# A nanobody against a Leptospira anti-sigma factor antagonist

The target is an anti-sigma factor antagonist from Leptospira, or possibly one domain of it: MFQYEVKRENEKVIIILNGSLSLRDTPKLKTEIKELIDSDSIKELVLDFKYLSYLDSSGIGILLHTYSWTKEKNKKVKMVHVSNEIKTIFSVANLLEMFEIE

The starting nanobody, numbered sequentially along its chain: EVQLVESGGGLVQPGGSLRLSCAASGFDKNDDYDIGWVRRAPGKGEELVAYLLTYFKITWYADSVKGRFTISADISKNTAYLQMNSLRVEDTAVYYCAREEEDEETGEFGGYWGQGTLVTVSS

Here is the predicted structure of the unmutated complex.
């Protein structure tokens, strides 16, 4: 089961990911991310992985689209609390170089 | 109204090849959508084996199929493909295509799935 929570801190938005993200969950999350990145009042997007227990390769698609959209709009993107298991997925897709990861 | 229909499954011997097709109808013409091939073996969960971001021309493959499977799309025919070579018994599964596309009118992304096509790899 997948859920997310959106928190706003001035010009920064934090999306807290929870549960298991798979291809069946990506359309709604992708809609939310694009709407936030398109907003003139947002300059930075943070994806928080602390409560995310599983991510399949469809998560790579979300991350690549997020990277492209933030670069197109000259906005920052950061990923925090990324587990070693998820970092392994990102390494296979060469995503670690694209994002600020904490 | 929108529909994805998979085809090309069947019985094949180990080492053989199959090409799966995923024909889309009812969608507007678009070159910016994502396509995935997901398989479900008997008694097992879903495994995303190949993914294509058509706008970026980026592909991804699960380690279990890398080097053997190739995902592609013909935008003019609104059809995606999965070329499966060097098939193994463990590739036996029902294969589904999934398409993710933005509705330009609403800005919402939709996820669409076909009903699947069976691939059996057996002597």
């Amino acid at each position: 089961m997948f859920q997310y929570e959106v928190k706003r801190e001035n010009e920064k938005v934090i999306i807290i990911l929870n549960g298991s993200l798979s291809l069946r969950d990506t359309p709604k999350l992708k809609t939310e991310i694009k709407e936030l990145i398109d907003s003139d009042s947002i300059k930075e997007l943070v994806l928080d992985f602390k409560y995310l227990s599983y991510l399949d390769s469809s998560g790579i698609g979300i991350l690549l689209h997020t990277y492209s959209w933030t670069k197109e709009k000259n906005k920052k993107v950061k990923m925090v609390h990324v587990s070693n298991e998820i970092k392994t997925i990102f390494s296979v897709a060469n995503l670690l170089e694209m994002f600020e990861i904490e | 109204e929108v529909q994805l229909v998979e085809s090309g499954g069947g019985l094949v011997q180990p080492g053989g090849s199959l090409r799966l097709s995923c024909a889309a109808s009812g969608f507007d013409k678009n070159d910016d959508y994502d396509i995935g091939w997901v398989r479900r073996a008997p008694g097992k969960g879903e495994e995303l084996v190949a993914y294509l971001l058509t706008y970026f021309k980026i592909t991804w493959y699960a380690d279990s199929v890398k080097g053997r499977f190739t995902i592609s799309a013909d935008i003019s025919k609104n059809t995606a493909y999965l070329q499966m070579n060097s098939l193994r018994v463990e590739d036996t599964a029902v294969y589904y295509c999934a398409r993710e596309e933005e509705d330009e009118e609403t800005g919402e992304f939709g996820g669409y799935w076909g009903q699947g096509t069976l691939v059996t790899v057996s002597s």

Every structure and every change in binding here is a computational prediction, unconfirmed by measurement.

## The CDR3 and CDR2 contacts

The binder's Phe109 lies against target Pro27, Lys30, Thr31, Lys34 and Trp69, while its Gly110 grazes Pro27. Should replacing phenylalanine 109 with tyrosine and glycine 110 with leucine make it bind worse?

No, it is predicted to bind better, and both replacements are carried forward. Tyr109 keeps the backbone hydrogen bond to target Thr31 and all the packing except that on Thr31, while Leu110 still only grazes Pro27. A hydroxyl may suit the nearby lysines, but this step cannot divide the credit.

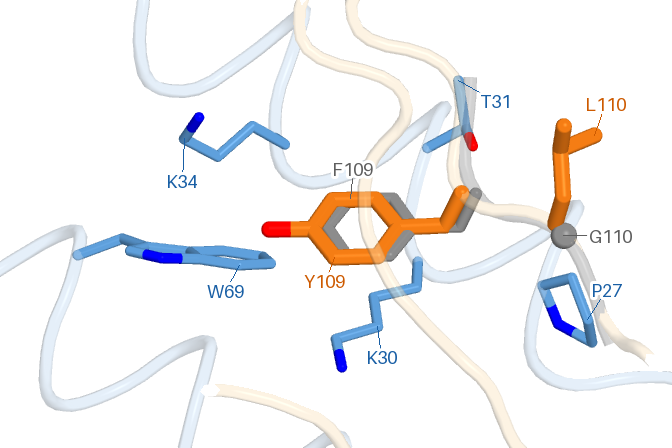
Phenylalanine 109 to tyrosine and glycine 110 to leucine, with old side chains gray, new ones orange, and target Pro27, Lys30, Thr31, Lys34 and Trp69 blue. Each close-up shows one of several predicted models, with close polar atoms joined by dashes; the text follows the consensus of the predictions, so the two can differ.

The binder's Phe56, in CDR2, covers target Leu64, His65 and Ser68, and its Ala98 touches target Leu23. Is binding up, down or flat after phenylalanine 56 to serine with alanine 98 to phenylalanine?

Down, in the prediction, so the pair is dropped. Ser56 only brushes target Ser68, Phe98 still meets Leu23, and the binder shifts position. Either the lost ring or the added bulk could be responsible.

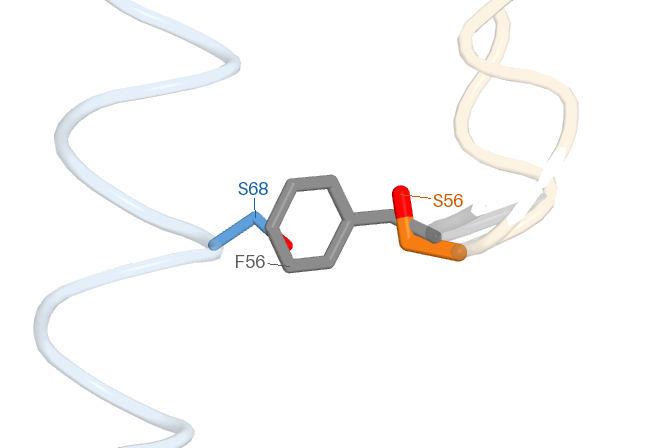
Phenylalanine 56 to serine beside target Ser68, with the old binder overlaid on the new pose.

In CDR3, Glu100 forms a salt bridge with target Lys30, hydrogen-bonds to Thr26 and touches Pro27, while the binder's Glu102 pairs with target Lys34. Is binding better or worse with glutamate 100 to tryptophan and glutamate 102 to aspartate?

Far worse than the best design so far, by prediction. No reliable bound arrangement emerges. Trading a paired charge for a bulky ring is a plausible cause, though the shorter aspartate may contribute.

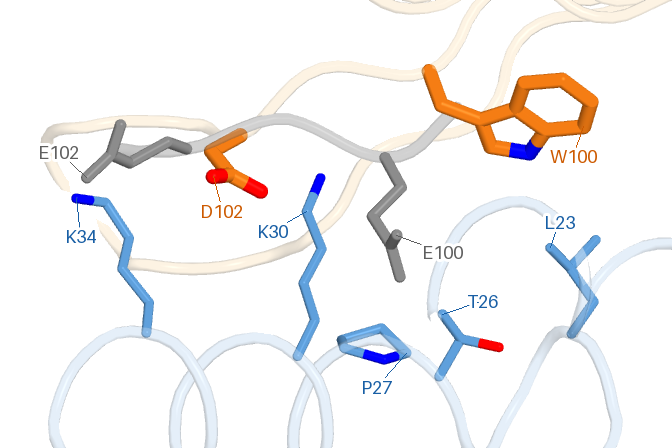
Glutamate 100 to tryptophan and glutamate 102 to aspartate, near target Thr26, Pro27, Lys30 and Lys34.

The binder's Ala98 rests against target Leu23 at the base of CDR3. What happens to binding with alanine 98 to proline?

Predicted binding stays about the same, and alanine is retained. Pro98 also touches target Leu23, which suggests that either small nonpolar residue serves.

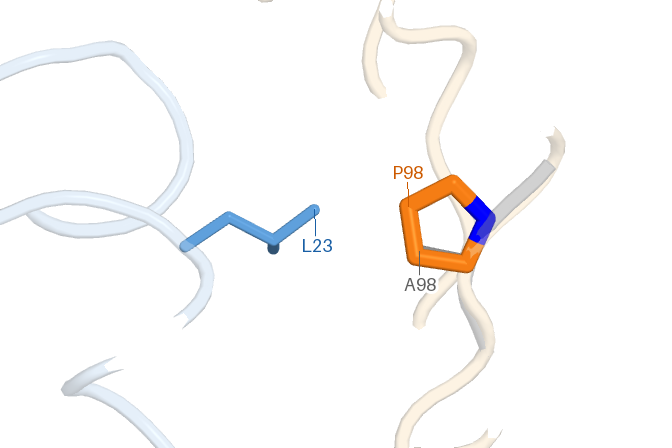
Alanine 98 to proline beside target Leu23.

Assume tyrosine 109 to aspartate, where the binder's ring spans target Pro27, Lys30, Lys34 and Trp69. Is binding predicted to drop?

Yes, steeply, and the binder can no longer be placed with confidence. An acid might seem attractive near lysines, but aspartate probably cannot make up for the ring's broad packing surface.

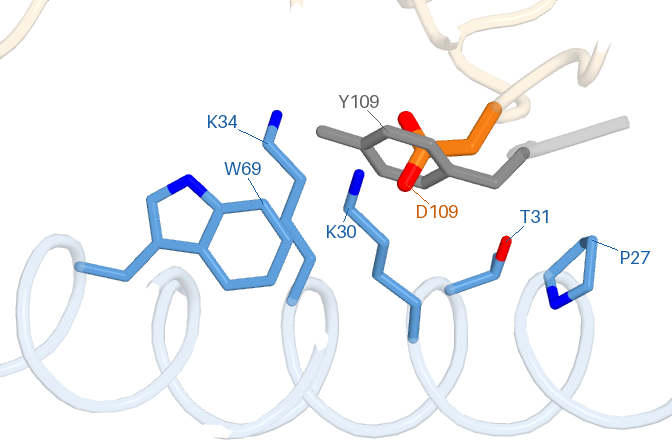
Tyrosine 109 to aspartate among target Pro27, Lys30, Thr31, Lys34 and Trp69.

## Around the target's Lys30 and Lys34

The binder's Glu102 makes a salt bridge with target Lys34. Should glutamate 102 to glutamine bind worse than the best design so far?

No, it is expected to bind better, and the replacement is kept. Gln102 scarcely reaches target Lys34, while the binder's Tyr109 gains packing on target Thr31. An exposed salt bridge often earns little because water competes for both charges, and releasing this one may let the loop settle.

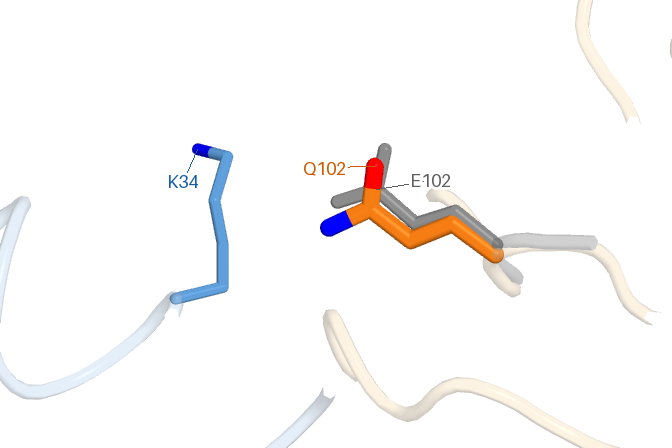
Glutamate 102 to glutamine beside target Lys34.

The binder's Tyr109 now packs against target Pro27, Lys30, Thr31, Lys34 and Trp69, and its Gly111 skims Pro27. Is binding up, down or flat after tyrosine 109 to leucine with glycine 111 to tyrosine?

Sharply down, as modelled, with no trustworthy complex to inspect. Leucine may cover too little, or a ring at 111 may crowd the loop. This step does not separate the two.

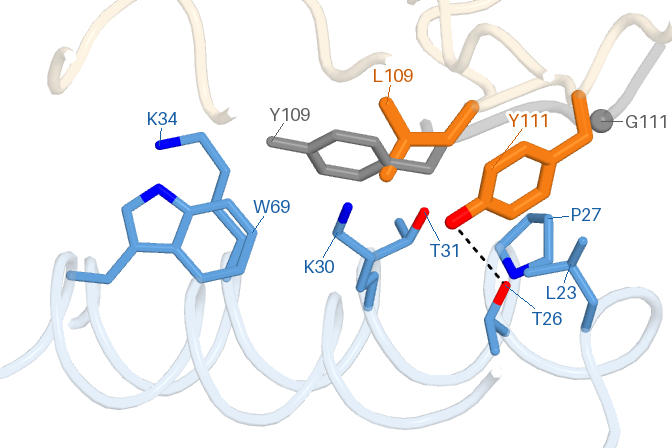
Tyrosine 109 to leucine and glycine 111 to tyrosine, near target Leu23, Pro27, Lys30, Lys34 and Trp69.

Tyr109 holds that same patch, and the binder's Phe56 lies over target Leu64, His65 and Ser68. Is binding better or worse with phenylalanine 56 to tyrosine and tyrosine 109 to tryptophan?

Much worse, in the prediction. Tyr56 leaves target Leu64 and only brushes His65 and Ser68. Trp109 exchanges target Lys34 for His65, and the binder's Glu100 loses packing on target Thr26. At least one site seems sensitive to the shape of its aromatic side chain.

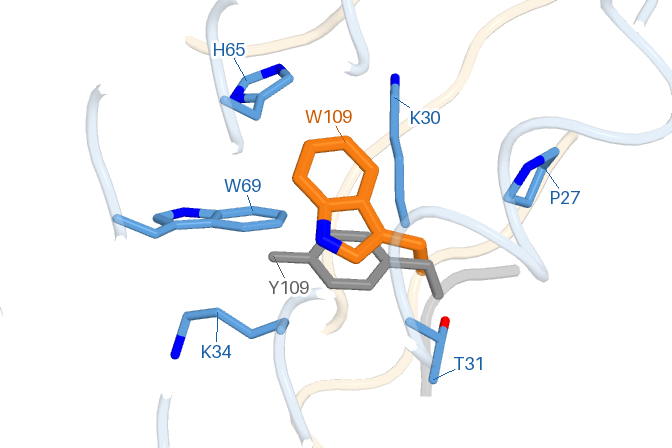
Tyrosine 109 to tryptophan among target Pro27, Lys30, Thr31, Lys34, His65 and Trp69.

Tyrosine 109 to phenylalanine removes only the hydroxyl from the binder's ring beside target Lys30, Lys34 and Trp69. What happens to binding?

Predicted binding decreases, so tyrosine stays. Phe109 touches the same residues, although the binder's Trp60 loses contact with target Gly61. The hydroxyl appears to help, and probably did so in the first step, but the contacts do not show how.

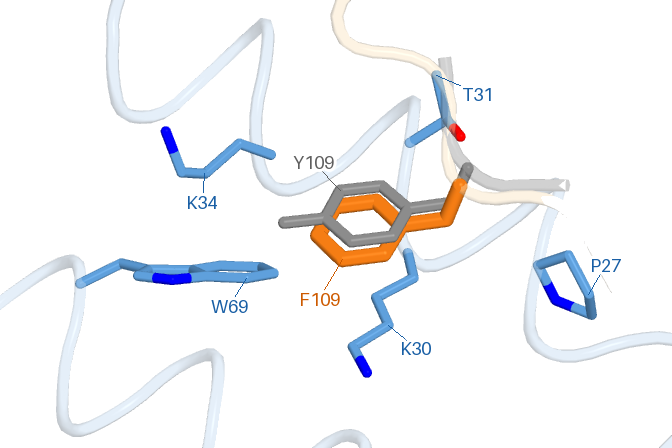
Tyrosine 109 to phenylalanine among target Pro27, Lys30, Thr31, Lys34 and Trp69.

The binder's Asp34, in CDR1, pairs with target Lys30 and hydrogen-bonds to His65, next to the patch under its Tyr109. Assuming aspartate 34 to serine and tyrosine 109 to histidine, is binding predicted to drop?

Yes, a large drop is predicted. Ser34 makes no lasting contact, and His109 loses packing on target Thr31 and Lys34. A new hydrogen bond from the binder's Asp32 to target His65 apparently cannot compensate. Either replacement could account for the loss.

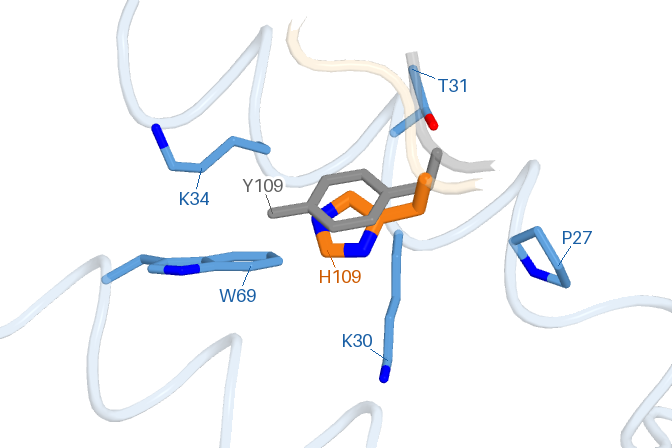
Tyrosine 109 to histidine among target Pro27, Lys30, Thr31, Lys34 and Trp69.

The binder's Gly107 just reaches target Thr31. Should glycine 107 to glutamine bind worse than the best design so far?

Yes, it is predicted to bind worse. Gln107 touches target Thr31 just as lightly, so the contacts offer no explanation. The loop may need glycine's backbone freedom.

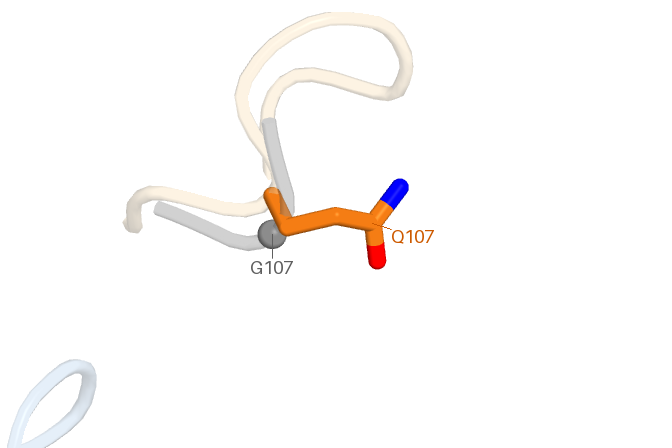
Glycine 107 to glutamine, with no target residue near enough to draw.

The binder's Glu100 engages target Thr26 and Pro27 and pairs with Lys30. Is binding up, down or flat after glutamate 100 to histidine?

Far down, as computed. His100 touches target Leu23 and Pro27 but loses Thr26, and the salt bridge to Lys30 gives way to a hydrogen bond. A mostly neutral ring seems a poor substitute for a negative charge here.

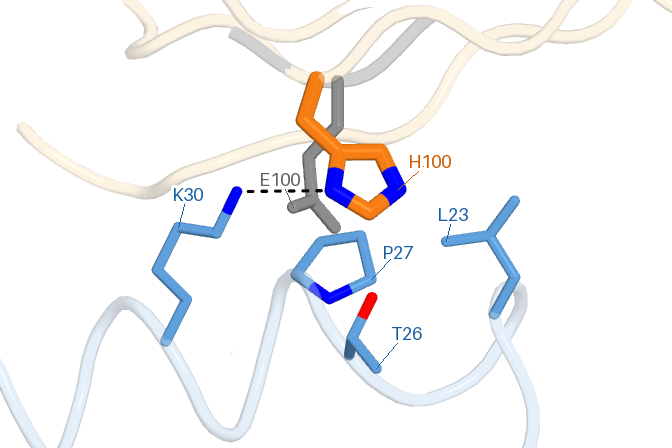
Glutamate 100 to histidine near target Leu23, Thr26, Pro27 and Lys30.

## The target helices bearing Leu64 and Lys30

The binder's Leu53 sits on target Gly61, Leu64 and His65, while its Tyr109 reaches from target Pro27 to Trp69. Is binding better or worse with leucine 53 to isoleucine and tyrosine 109 to arginine?

Predicted binding is far worse. Ile53 loses target Gly61, and Arg109 packs only against target Pro27 and Lys30, placing a positive charge near that lysine. Repulsion is a likely contributor, though neither replacement is tested alone.

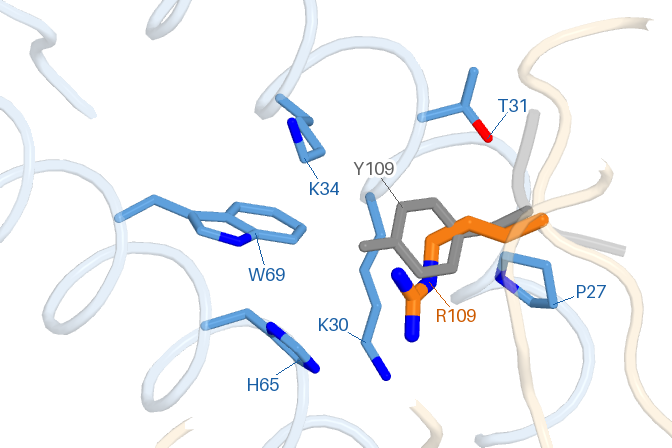
Tyrosine 109 to arginine among target Pro27, Lys30, Thr31, Lys34, His65 and Trp69.

The binder's Ile58, in CDR2, makes only glancing contact with target Leu64. What happens to binding with isoleucine 58 to lysine?

Predicted binding increases, and the replacement is carried forward. Lys58 packs against target Leu64. Its long hydrocarbon stem may reach where branched isoleucine falls short, leaving the charged tip in water.

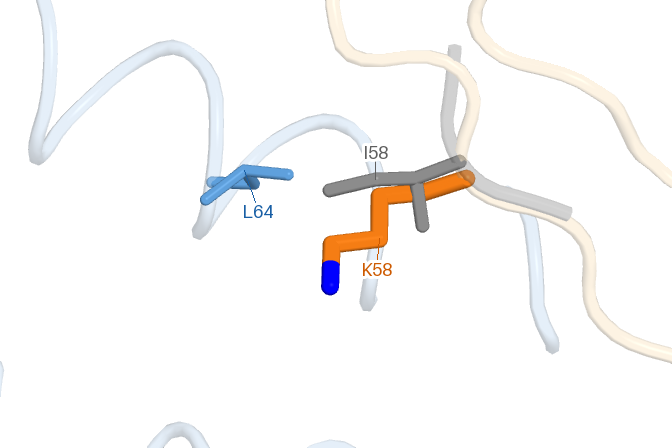
Isoleucine 58 to lysine beside target Leu64.

Assume glutamate 100 to tyrosine, where the binder's acid bonds to target Thr26 and Lys30. Is binding predicted to drop?

Yes, it is predicted to drop greatly. Tyr100 lies against target Leu23, Thr26 and Pro27 but forms neither the hydrogen bond nor the salt bridge. As with histidine, added packing seems unable to replace the charge.

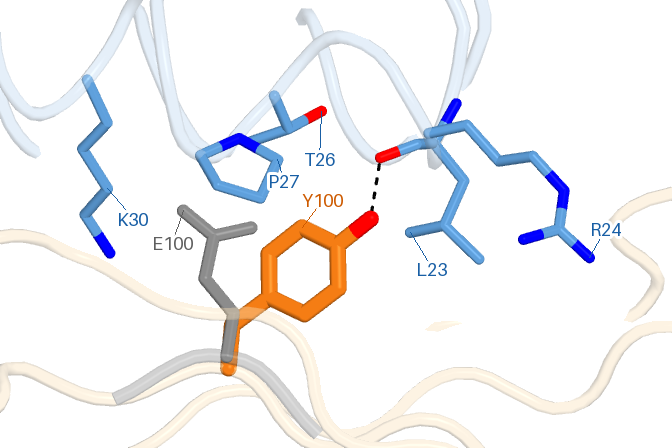
Glutamate 100 to tyrosine near target Leu23, Arg24, Thr26, Pro27 and Lys30.

The binder's Tyr109 covers target Pro27, Lys30, Thr31, Lys34 and Trp69. Should tyrosine 109 to leucine, on its own, bind worse than the best design so far?

Yes, much worse in the prediction. Leu109 keeps the backbone hydrogen bond to target Thr31 but packs only against Pro27 and Lys30. Hydrophobicity without a ring's reach appears insufficient, and this replacement alone could explain the earlier loss alongside glycine 111 to tyrosine.

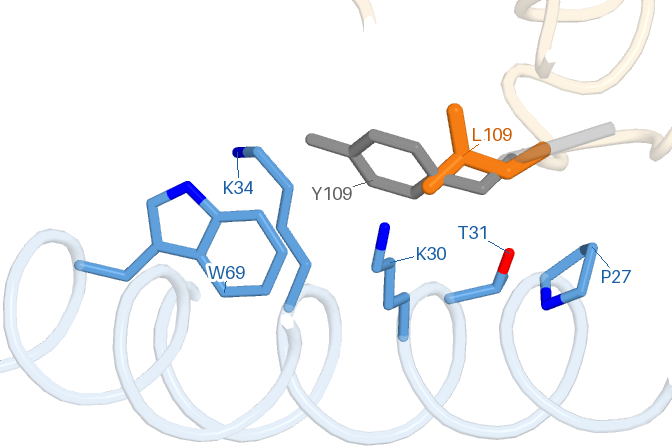
Tyrosine 109 to leucine among target Pro27, Lys30, Thr31, Lys34 and Trp69.

## The whole interface

The best design overall combines phenylalanine 109 to tyrosine, glycine 110 to leucine, glutamate 102 to glutamine and isoleucine 58 to lysine. It is predicted to bind far better than the start, through a confidently modelled interface.

Its sequence: EVQLVESGGGLVQPGGSLRLSCAASGFDKNDDYDIGWVRRAPGKGEELVAYLLTYFKKTWYADSVKGRFTISADISKNTAYLQMNSLRVEDTAVYYCAREEQDEETGEYLGYWGQGTLVTVSS

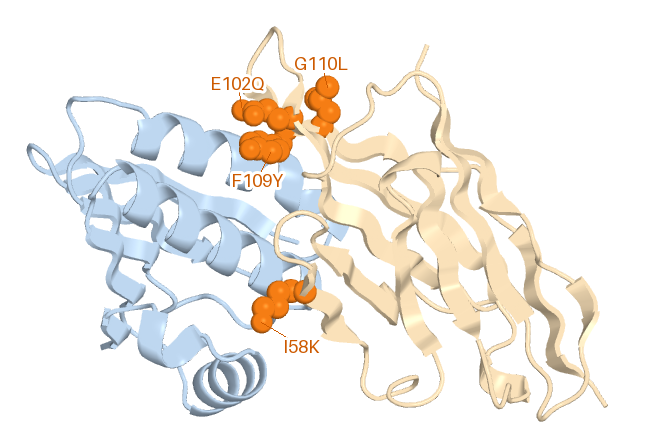
The final complex, with the target pale blue, the binder pale orange and side chains that differ from the start as orange spheres.

The predictions favor a binder anchored around target Lys30 by Glu100 and Tyr109. Position 100 appears to need its negative charge, and position 109 a ring that reaches target Lys34 and Trp69, with tyrosine ahead of phenylalanine. The binder's Asp34 also pairs with Lys30, and its Leu53 and Phe56 cover target Leu64 and His65, though none of these three is varied alone. The binder's Leu48, Tyr51, Trp60 and Trp113 add nonpolar packing, and its Glu46 pairs with target Arg24, all untested.

At the edges, the predictions prefer neutral glutamine at 102, long lysine at 58 and glycine at 107, and they accept alanine or proline at 98. Leu110's own contribution is unknown. They argue against rings at 100, charged or aliphatic side chains at 109, and assuming that every salt bridge is worth keeping.